# Tuning a minibinder against a Stenotrophomonas surface adhesin

The target is a surface-adhesin E family protein from Stenotrophomonas maltophilia: MKRMFFLLIAVAPAMAIAAGDDSRWLSIGRSPSGIETSVDKETVVRSGGNVTVWLRFTNGGKPLPRGDARVTEHKARIRYSCEAMTATYLSQSMHDNKGEYISGGPLSSVDAISPDSVNESVWRLFCTNP

The starting design is a 93-residue minibinder: MKDIKSYISEELPNVIMGAIFMGDSDEVVKKMIRRKLLKDYFGGDDSEKTLKKAEKLADIIFEYIMFDVDKKKIKFGKDEKEFDEELKKVLNS

A model of the two together, with the target as the first chain:
Amino acid sequence: MKRMFFLLIAVAPAMAIAAGDDSRWLSIGRSPSGIETSVDKETVVRSGGNVTVWLRFTNGGKPLPRGDARVTEHKARIRYSCEAMTATYLSQSMHDNKGEYISGGPLSSVDAISPDSVNESVWRLFCTNP
Amino acid sequence: MKDIKSYISEELPNVIMGAIFMGDSDEVVKKMIRRKLLKDYFGGDDSEKTLKKAEKLADIIFEYIMFDVDKKKIKFGKDEKEFDEELKKVLNS
Repeated sequence: MKRMFFLLIAVAPAMAIAAGDDSRWLSIGRSPSGIETSVDKETVVRSGGNVTVWLRFTNGGKPLPRGDARVTEHKARIRYSCEAMTATYLSQSMHDNKGEYISGGPLSSVDAISPDSVNESVWRLFCTNP
Repeated sequence: MKDIKSYISEELPNVIMGAIFMGDSDEVVKKMIRRKLLKDYFGGDDSEKTLKKAEKLADIIFEYIMFDVDKKKIKFGKDEKEFDEELKKVLNS
């Protein structure tokens, strides 16, 4: 379903992916394309005007866009500079629907936070809400 | 970076790998790619000709970029010949 309506579009399953760690992942929003962004509430680090978080991106059990059909989960560790409004990608990993690692590793790219981006939503959540 | 095909195939994927799976809108992703091209390949040149070329390149890159699970790397479409032809059209314009 391309419309994000009620979340109740029943999907899935009995094959709900009962990852044992879902309680630590707090959903913070869903994009118009249906991608759910969650933050790992147990690894948030605040230091020196920066907030570093692990984010998880999922698509209701379906493959993520722009990947092979096997990629259903992406995680990224991102450091947000609250004052400079930048996002620094520190590492990332991609996983299949069984939770198995496919690819990942350290990153070192920095982006200015764009209007209407996922990074802006995360920055707003952590940098503008005490 | 000597030529744009080499930059697009060897360097650009590393700088955008984490961002392409975040679920941002097409326009946000295209703007990010264009910004990287302008900064990292075009040296910050802001001439109208270069801005227009970077925009067209970003559109084509966005249309074709995908992750190849078996090779564990970014590729440009199922058949990269089609990407190569579209890239030539932009570079020759």

The site spans target strands bearing Phe57, His74, Tyr89 and Met94, loops carrying Arg66 and Ser117, and nearby Asp111 and Val118. Initially, the binder rests Phe21 and Met22 on the strands and pairs the backbone of Phe67 with target Arg66.

Every structure and outcome here is computed, and none has been confirmed by experiment. Each round mutates the parent, meaning the best design so far. Residues belong to the binder unless marked as the target's.

## Round 1

What happens with K36A in helix 3 and K72R in strand 2?

Result: Predicted affinity falls, so the parent stays. Ala36 loses a salt bridge to target Asp111 and a hydrogen bond to the target Val110 backbone. This may outweigh Arg72's new bonds to the target backbone at Gly104 and Pro106, though neither mutation is tested alone.

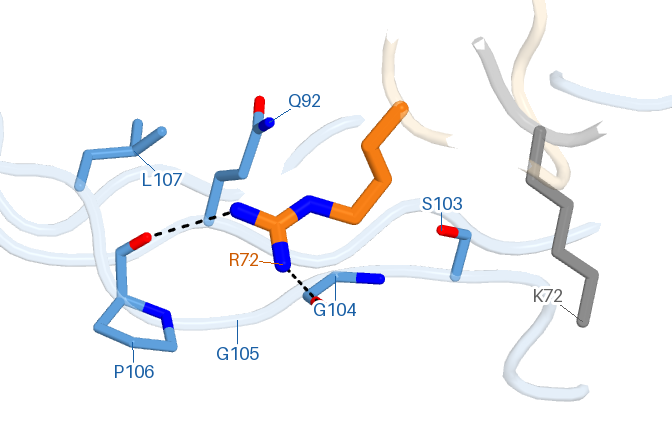
K72R near target Gly104 and Pro106, with the old side chain overlaid in gray, the new in orange and target residues in blue. Only one of the repeated predictions is pictured each time, with dashes for its possible hydrogen bonds; the text counts only contacts that most of the models share.

## Round 2

How does V28H, in helix 3, fare?

Result: Predicted affinity is essentially unchanged, and the parent is kept. Histidine lies against target Ser117 just as valine does, suggesting some latitude in size here.

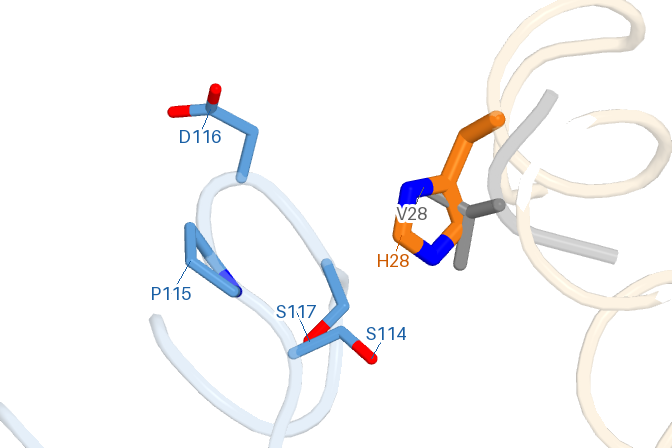
V28H beside target Asp116 and Ser117.

## Round 3

What follows from F21Y in helix 2 and D24Q in the next loop?

Result: The modelled interface deteriorates sharply, and both are discarded. In the parent, Phe21 nestles among target Leu64, Arg66, His74 and Met94, while Asp24 hydrogen-bonds to the target Val118 backbone. The mutant cannot be placed reliably, so contacts cannot reveal which change is responsible.

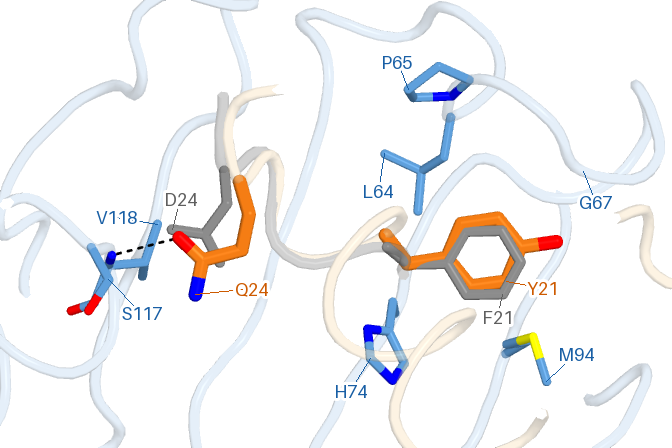
F21Y and D24Q with target Leu64, His74, Met94 and Val118.

## Round 4

Does A19N, a polar substitution in helix 2, matter?

Result: Predicted binding holds level, so alanine stays. Where Ala19 only grazes target Tyr89, asparagine hydrogen-bonds to target Tyr89 and Asp111. Those bonds may merely repay the cost of shedding water.

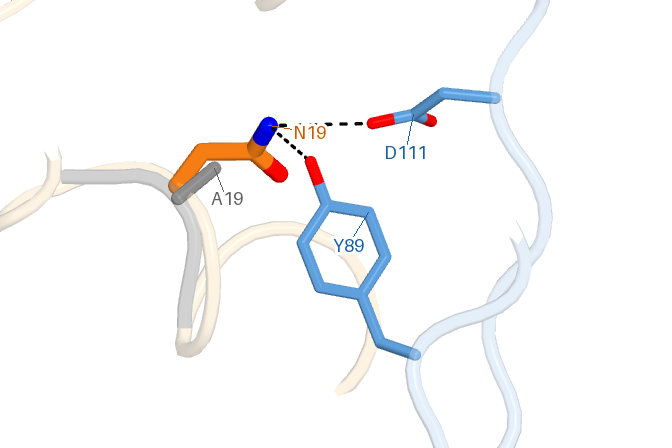
A19N with target Tyr89 and Asp111.

## Round 5

What if helix 2 takes two smaller residues, N14G and F21L?

Result: The pair is computed to be neutral and is set aside. Gly14 gives up a faint contact with target Leu107. Leu21 keeps target Leu64 and His74 but loses target Arg66 and Met94, so an aromatic ring appears dispensable.

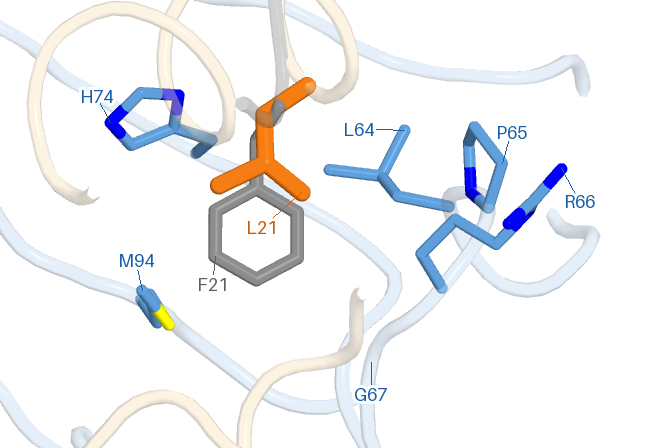
F21L among target Leu64, His74 and Met94.

## Round 6

And if F21L comes with the loop mutation V69I?

Result: Predicted affinity is similar, leaving the parent in place. Leu21 behaves as before. Ile69 leaves target Arg70 for target Met94, Ile102 and Ser103, with no net benefit for the pair.

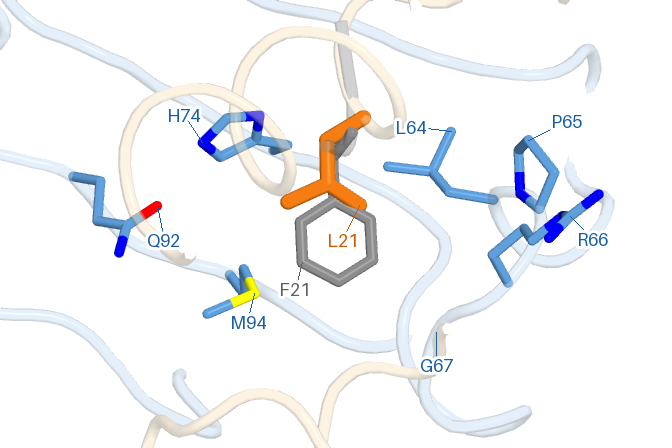
F21L near target Leu64, His74 and Gln92.

## Round 7

What does a positive charge in helix 2, A19R, do?

Result: The modelled interface is about as good as before, and alanine remains. Arginine adds a hydrogen bond to target Tyr89 and a salt bridge to target Asp111, perhaps offset by the cost of immobilizing a long side chain.

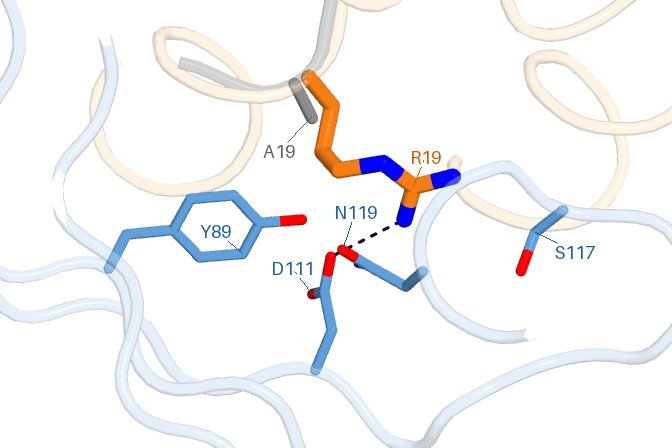
A19R with target Tyr89 and Asp111.

## Round 8

How do two conservative loop mutations, D24E and V69I, compare with the parent?

Result: Predicted affinity hardly moves, so neither is kept. Glu24 preserves the bond to the target Val118 backbone and adds one to target Asn119. Ile69 trades target Arg70 for target Val71. Either acid seems to suit position 24.

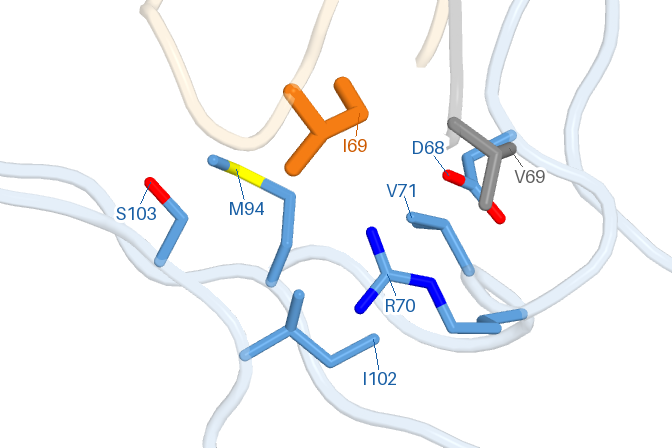
V69I, with the old binder overlaid, near target Asp68, Arg70 and Val71.

## Round 9

What happens when D24G removes that loop side chain?

Result: Predicted affinity is far lower, and Asp24 stays. Glycine loses the packing against target Ser117 and Val118 and the bond to the latter's backbone. A carboxylate suits exposed backbone NH groups, so this probably removes an anchor; glycine may also loosen the loop.

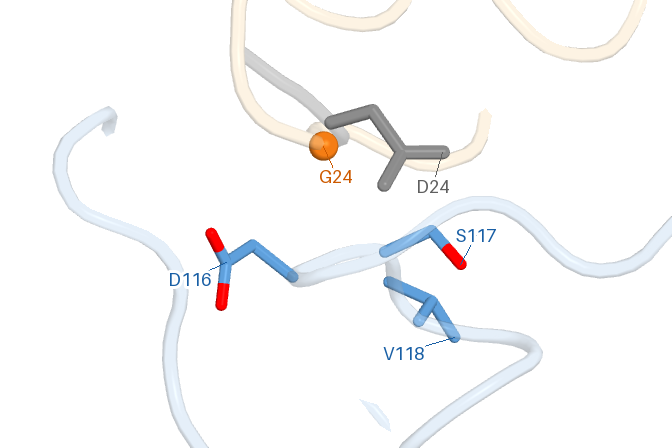
D24G beside target Ser117 and Val118.

## Round 10

What comes of a charge reversal in helix 3, K31E?

Result: It is predicted to strengthen binding and becomes the parent. Neither side chain holds a steady contact with the target, so direct contacts do not explain the gain. Elsewhere, Ile20 now meets target Pro65, and Met17 shifts from target Gln92 to Arg66.

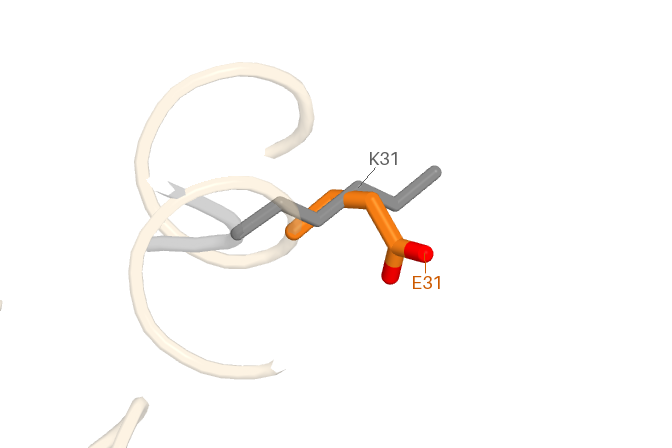
K31E, with no target residue near enough to show.

## Round 11

How do V15S in helix 2 and K72Q in strand 2 fare?

Result: The modelled interface improves, and both carry forward. Valine only skims the surface, whereas Ser15 hydrogen-bonds to target Ser109 and Asp111. Lys72 simply rests on target Ser103, whereas Gln72 bonds to it and to target Gln92. Neutral polar groups plausibly suit these polar patches, but the credit cannot be divided.

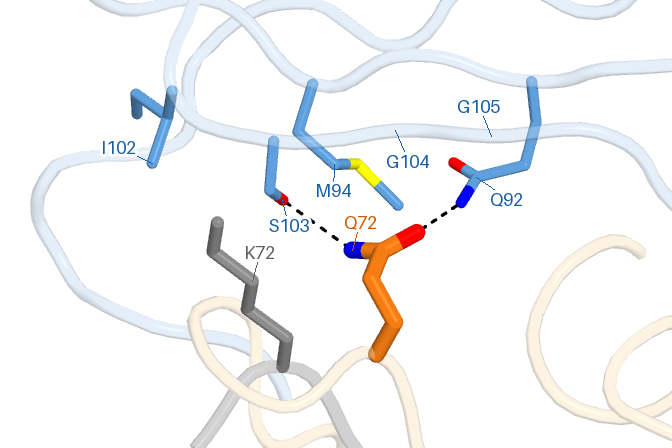
K72Q with target Gln92, Ser103 and Gly104.

## Round 12

What does added bulk in helix 2, G18M, bring?

Result: Predicted affinity stays level, and glycine is retained. Methionine reaches target His74, Tyr89 and Gln92, where glycine makes little or no contact. Extra packing is apparently not enough by itself.

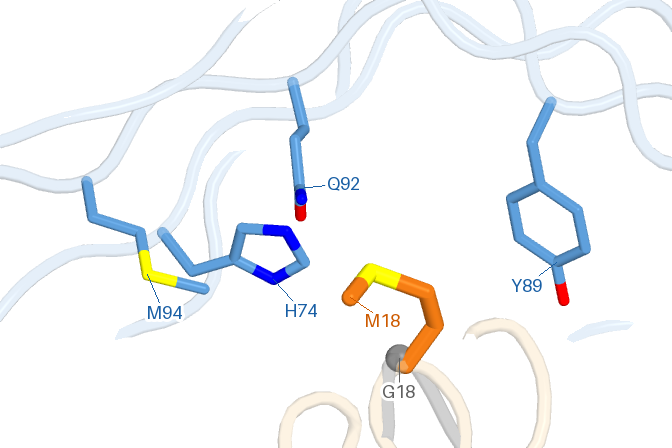
G18M among target His74, Tyr89 and Gln92.

## Round 13

What about F21N in helix 2 with M66Y in strand 1?

Result: The pair is computed to be unfavorable and is dropped. Asn21 hydrogen-bonds to target His74 but loses target Met94. Tyr66 moves from target Arg66 to Gly67, and Ile65 loses its backbone bond to that arginine. Either a polar group in greasy surroundings or the disturbed strand could be responsible.

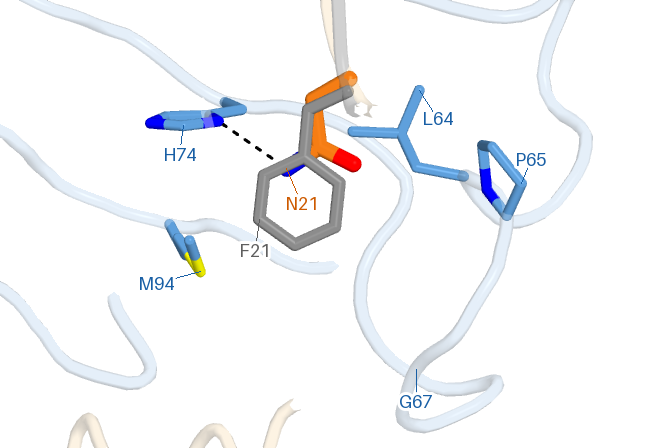
F21N among target Leu64, His74 and Met94.

## Round 14

How does helix 2 respond to S15P?

Result: Predicted binding is much the same, so serine stays. Proline sits against target Ser109 and Asp111 without serine's hydrogen bonds, suggesting that those bonds are not essential.

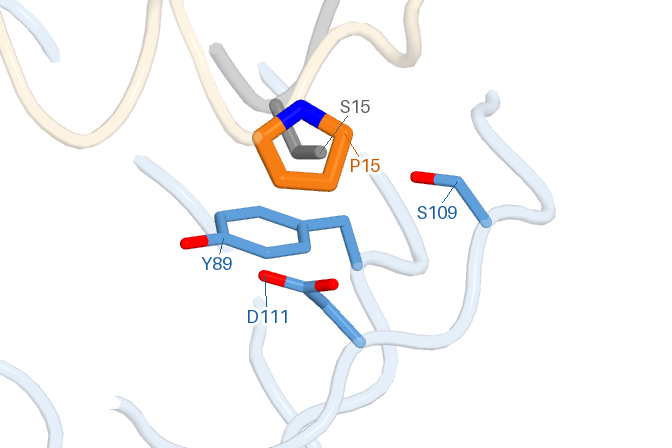
S15P near target Tyr89, Ser109 and Asp111.

## Round 15

Does M32V, in helix 3, make a difference?

Result: Predicted affinity falls steeply, and methionine is kept. Both residues merely brush target Ser114, so their contacts offer no explanation. Valine, being branched near the backbone, may fit the helix or the binder's own packing poorly.

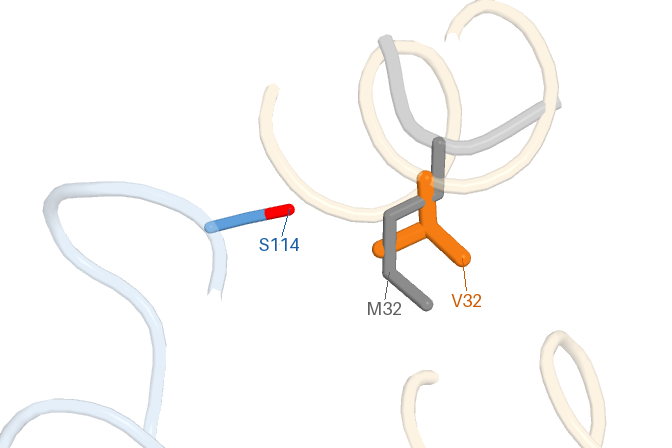
M32V beside target Ser114.

## Round 16

What follows from N14D in helix 2 and K36H in helix 3?

Result: Predicted affinity rises, making this the parent. Asp14 settles against target Leu107, which asparagine hardly reaches. His36 replaces the salt bridge to target Asp111 with a hydrogen bond, and Ser15 gains contacts with target Ser109 and Asp111. A closer local fit may explain the gain, through either mutation or both.

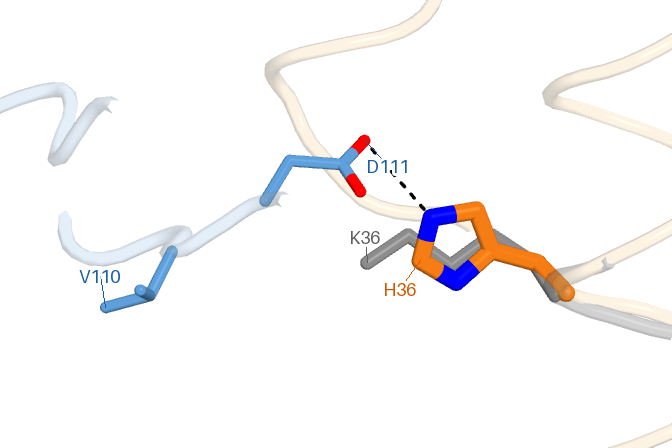
K36H with target Val110 and Asp111.

## Round 17

How do M17V in helix 2 and Q72P in strand 2 turn out?

Result: They are predicted to weaken binding greatly and are rejected. Val17 loses only a marginal contact with target Arg66, while Pro72 forfeits the hydrogen bonds to target Gln92 and Ser103. Proline also tends to disrupt strands, making it the likelier, though unproven, cause.

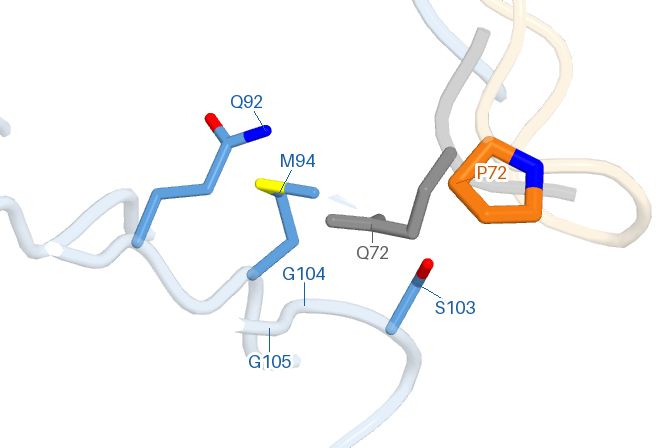
Q72P near target Gln92 and Ser103.

## Round 18

What happens with the loop mutation G23P and F67I in strand 1?

Result: The modelled interface deteriorates markedly, so the parent stands. Pro23 gains packing with target Ser31, Ile35 and Val118, but Asp24 loses its own against that valine. Ile67 keeps the backbone bond to target Arg66 yet loses target Met94. A distorted loop, the missing ring or both may be to blame.

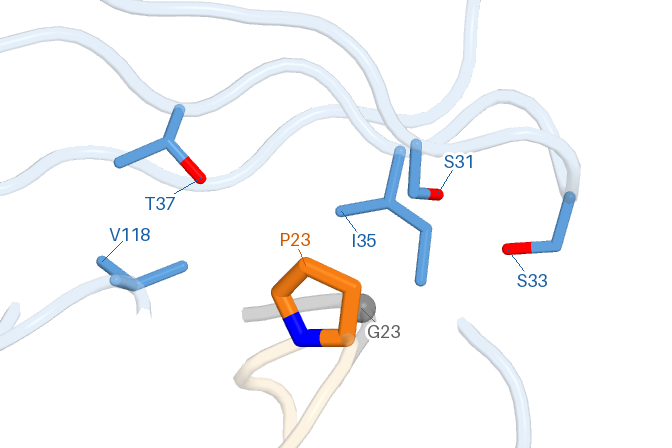
G23P among target Ser31, Ile35 and Val118.

## Round 19

What do M17L in helix 2 and Y64F in helix 4 do?

Result: Predicted affinity is lower, and neither is adopted. Both positions lose light contact with target Arg66, and Ser15 loses some contact with target Ser109 and Asp111. The cause may be an indirect shift in how the binder sits.

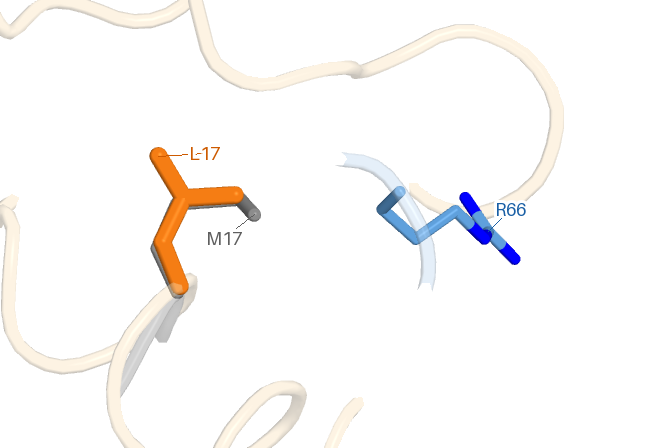
M17L beside target Arg66.

## The resulting design

The best design comes from round 16. It carries N14D, V15S, K31E, K36H and K72Q, and its confidently modelled interface is much improved over the start.

Its sequence is: MKDIKSYISEELPDSIMGAIFMGDSDEVVKEMIRRHLLKDYFGGDDSEKTLKKAEKLADIIFEYIMFDVDKQKIKFGKDEKEFDEELKKVLNS

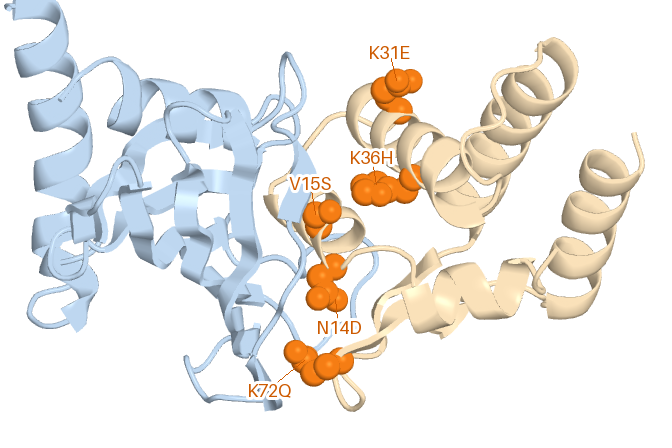
The whole complex, with the target pale blue, the binder pale orange and side chains changed from the start as orange spheres.

## What this target wants

The predictions favor a hydrophobic residue, Phe or Leu, at binder position 21 against target Leu64 and His74, and an acid, Asp or Glu, at 24 facing the target Val118 backbone. The best model also rests Met22, never varied, on target Phe57 and Tyr89, and holds target Arg66 through the backbones of Phe62, Ile65 and Phe67.

Around this core, the predictions favor Glu31, Ser15 together with Gln72, and Asp14 together with His36. These pairs place polar groups by target Gln92, Ser103, Ser109 and Asp111. Added contacts at positions 18 and 19 bring no computed gain.

The models argue against Gly24 and Val32, each tested alone. Tyr or Asn at 21, Ala36, and Pro at 23 or 72 also deserve caution, although each appears only within an unfavorable pair.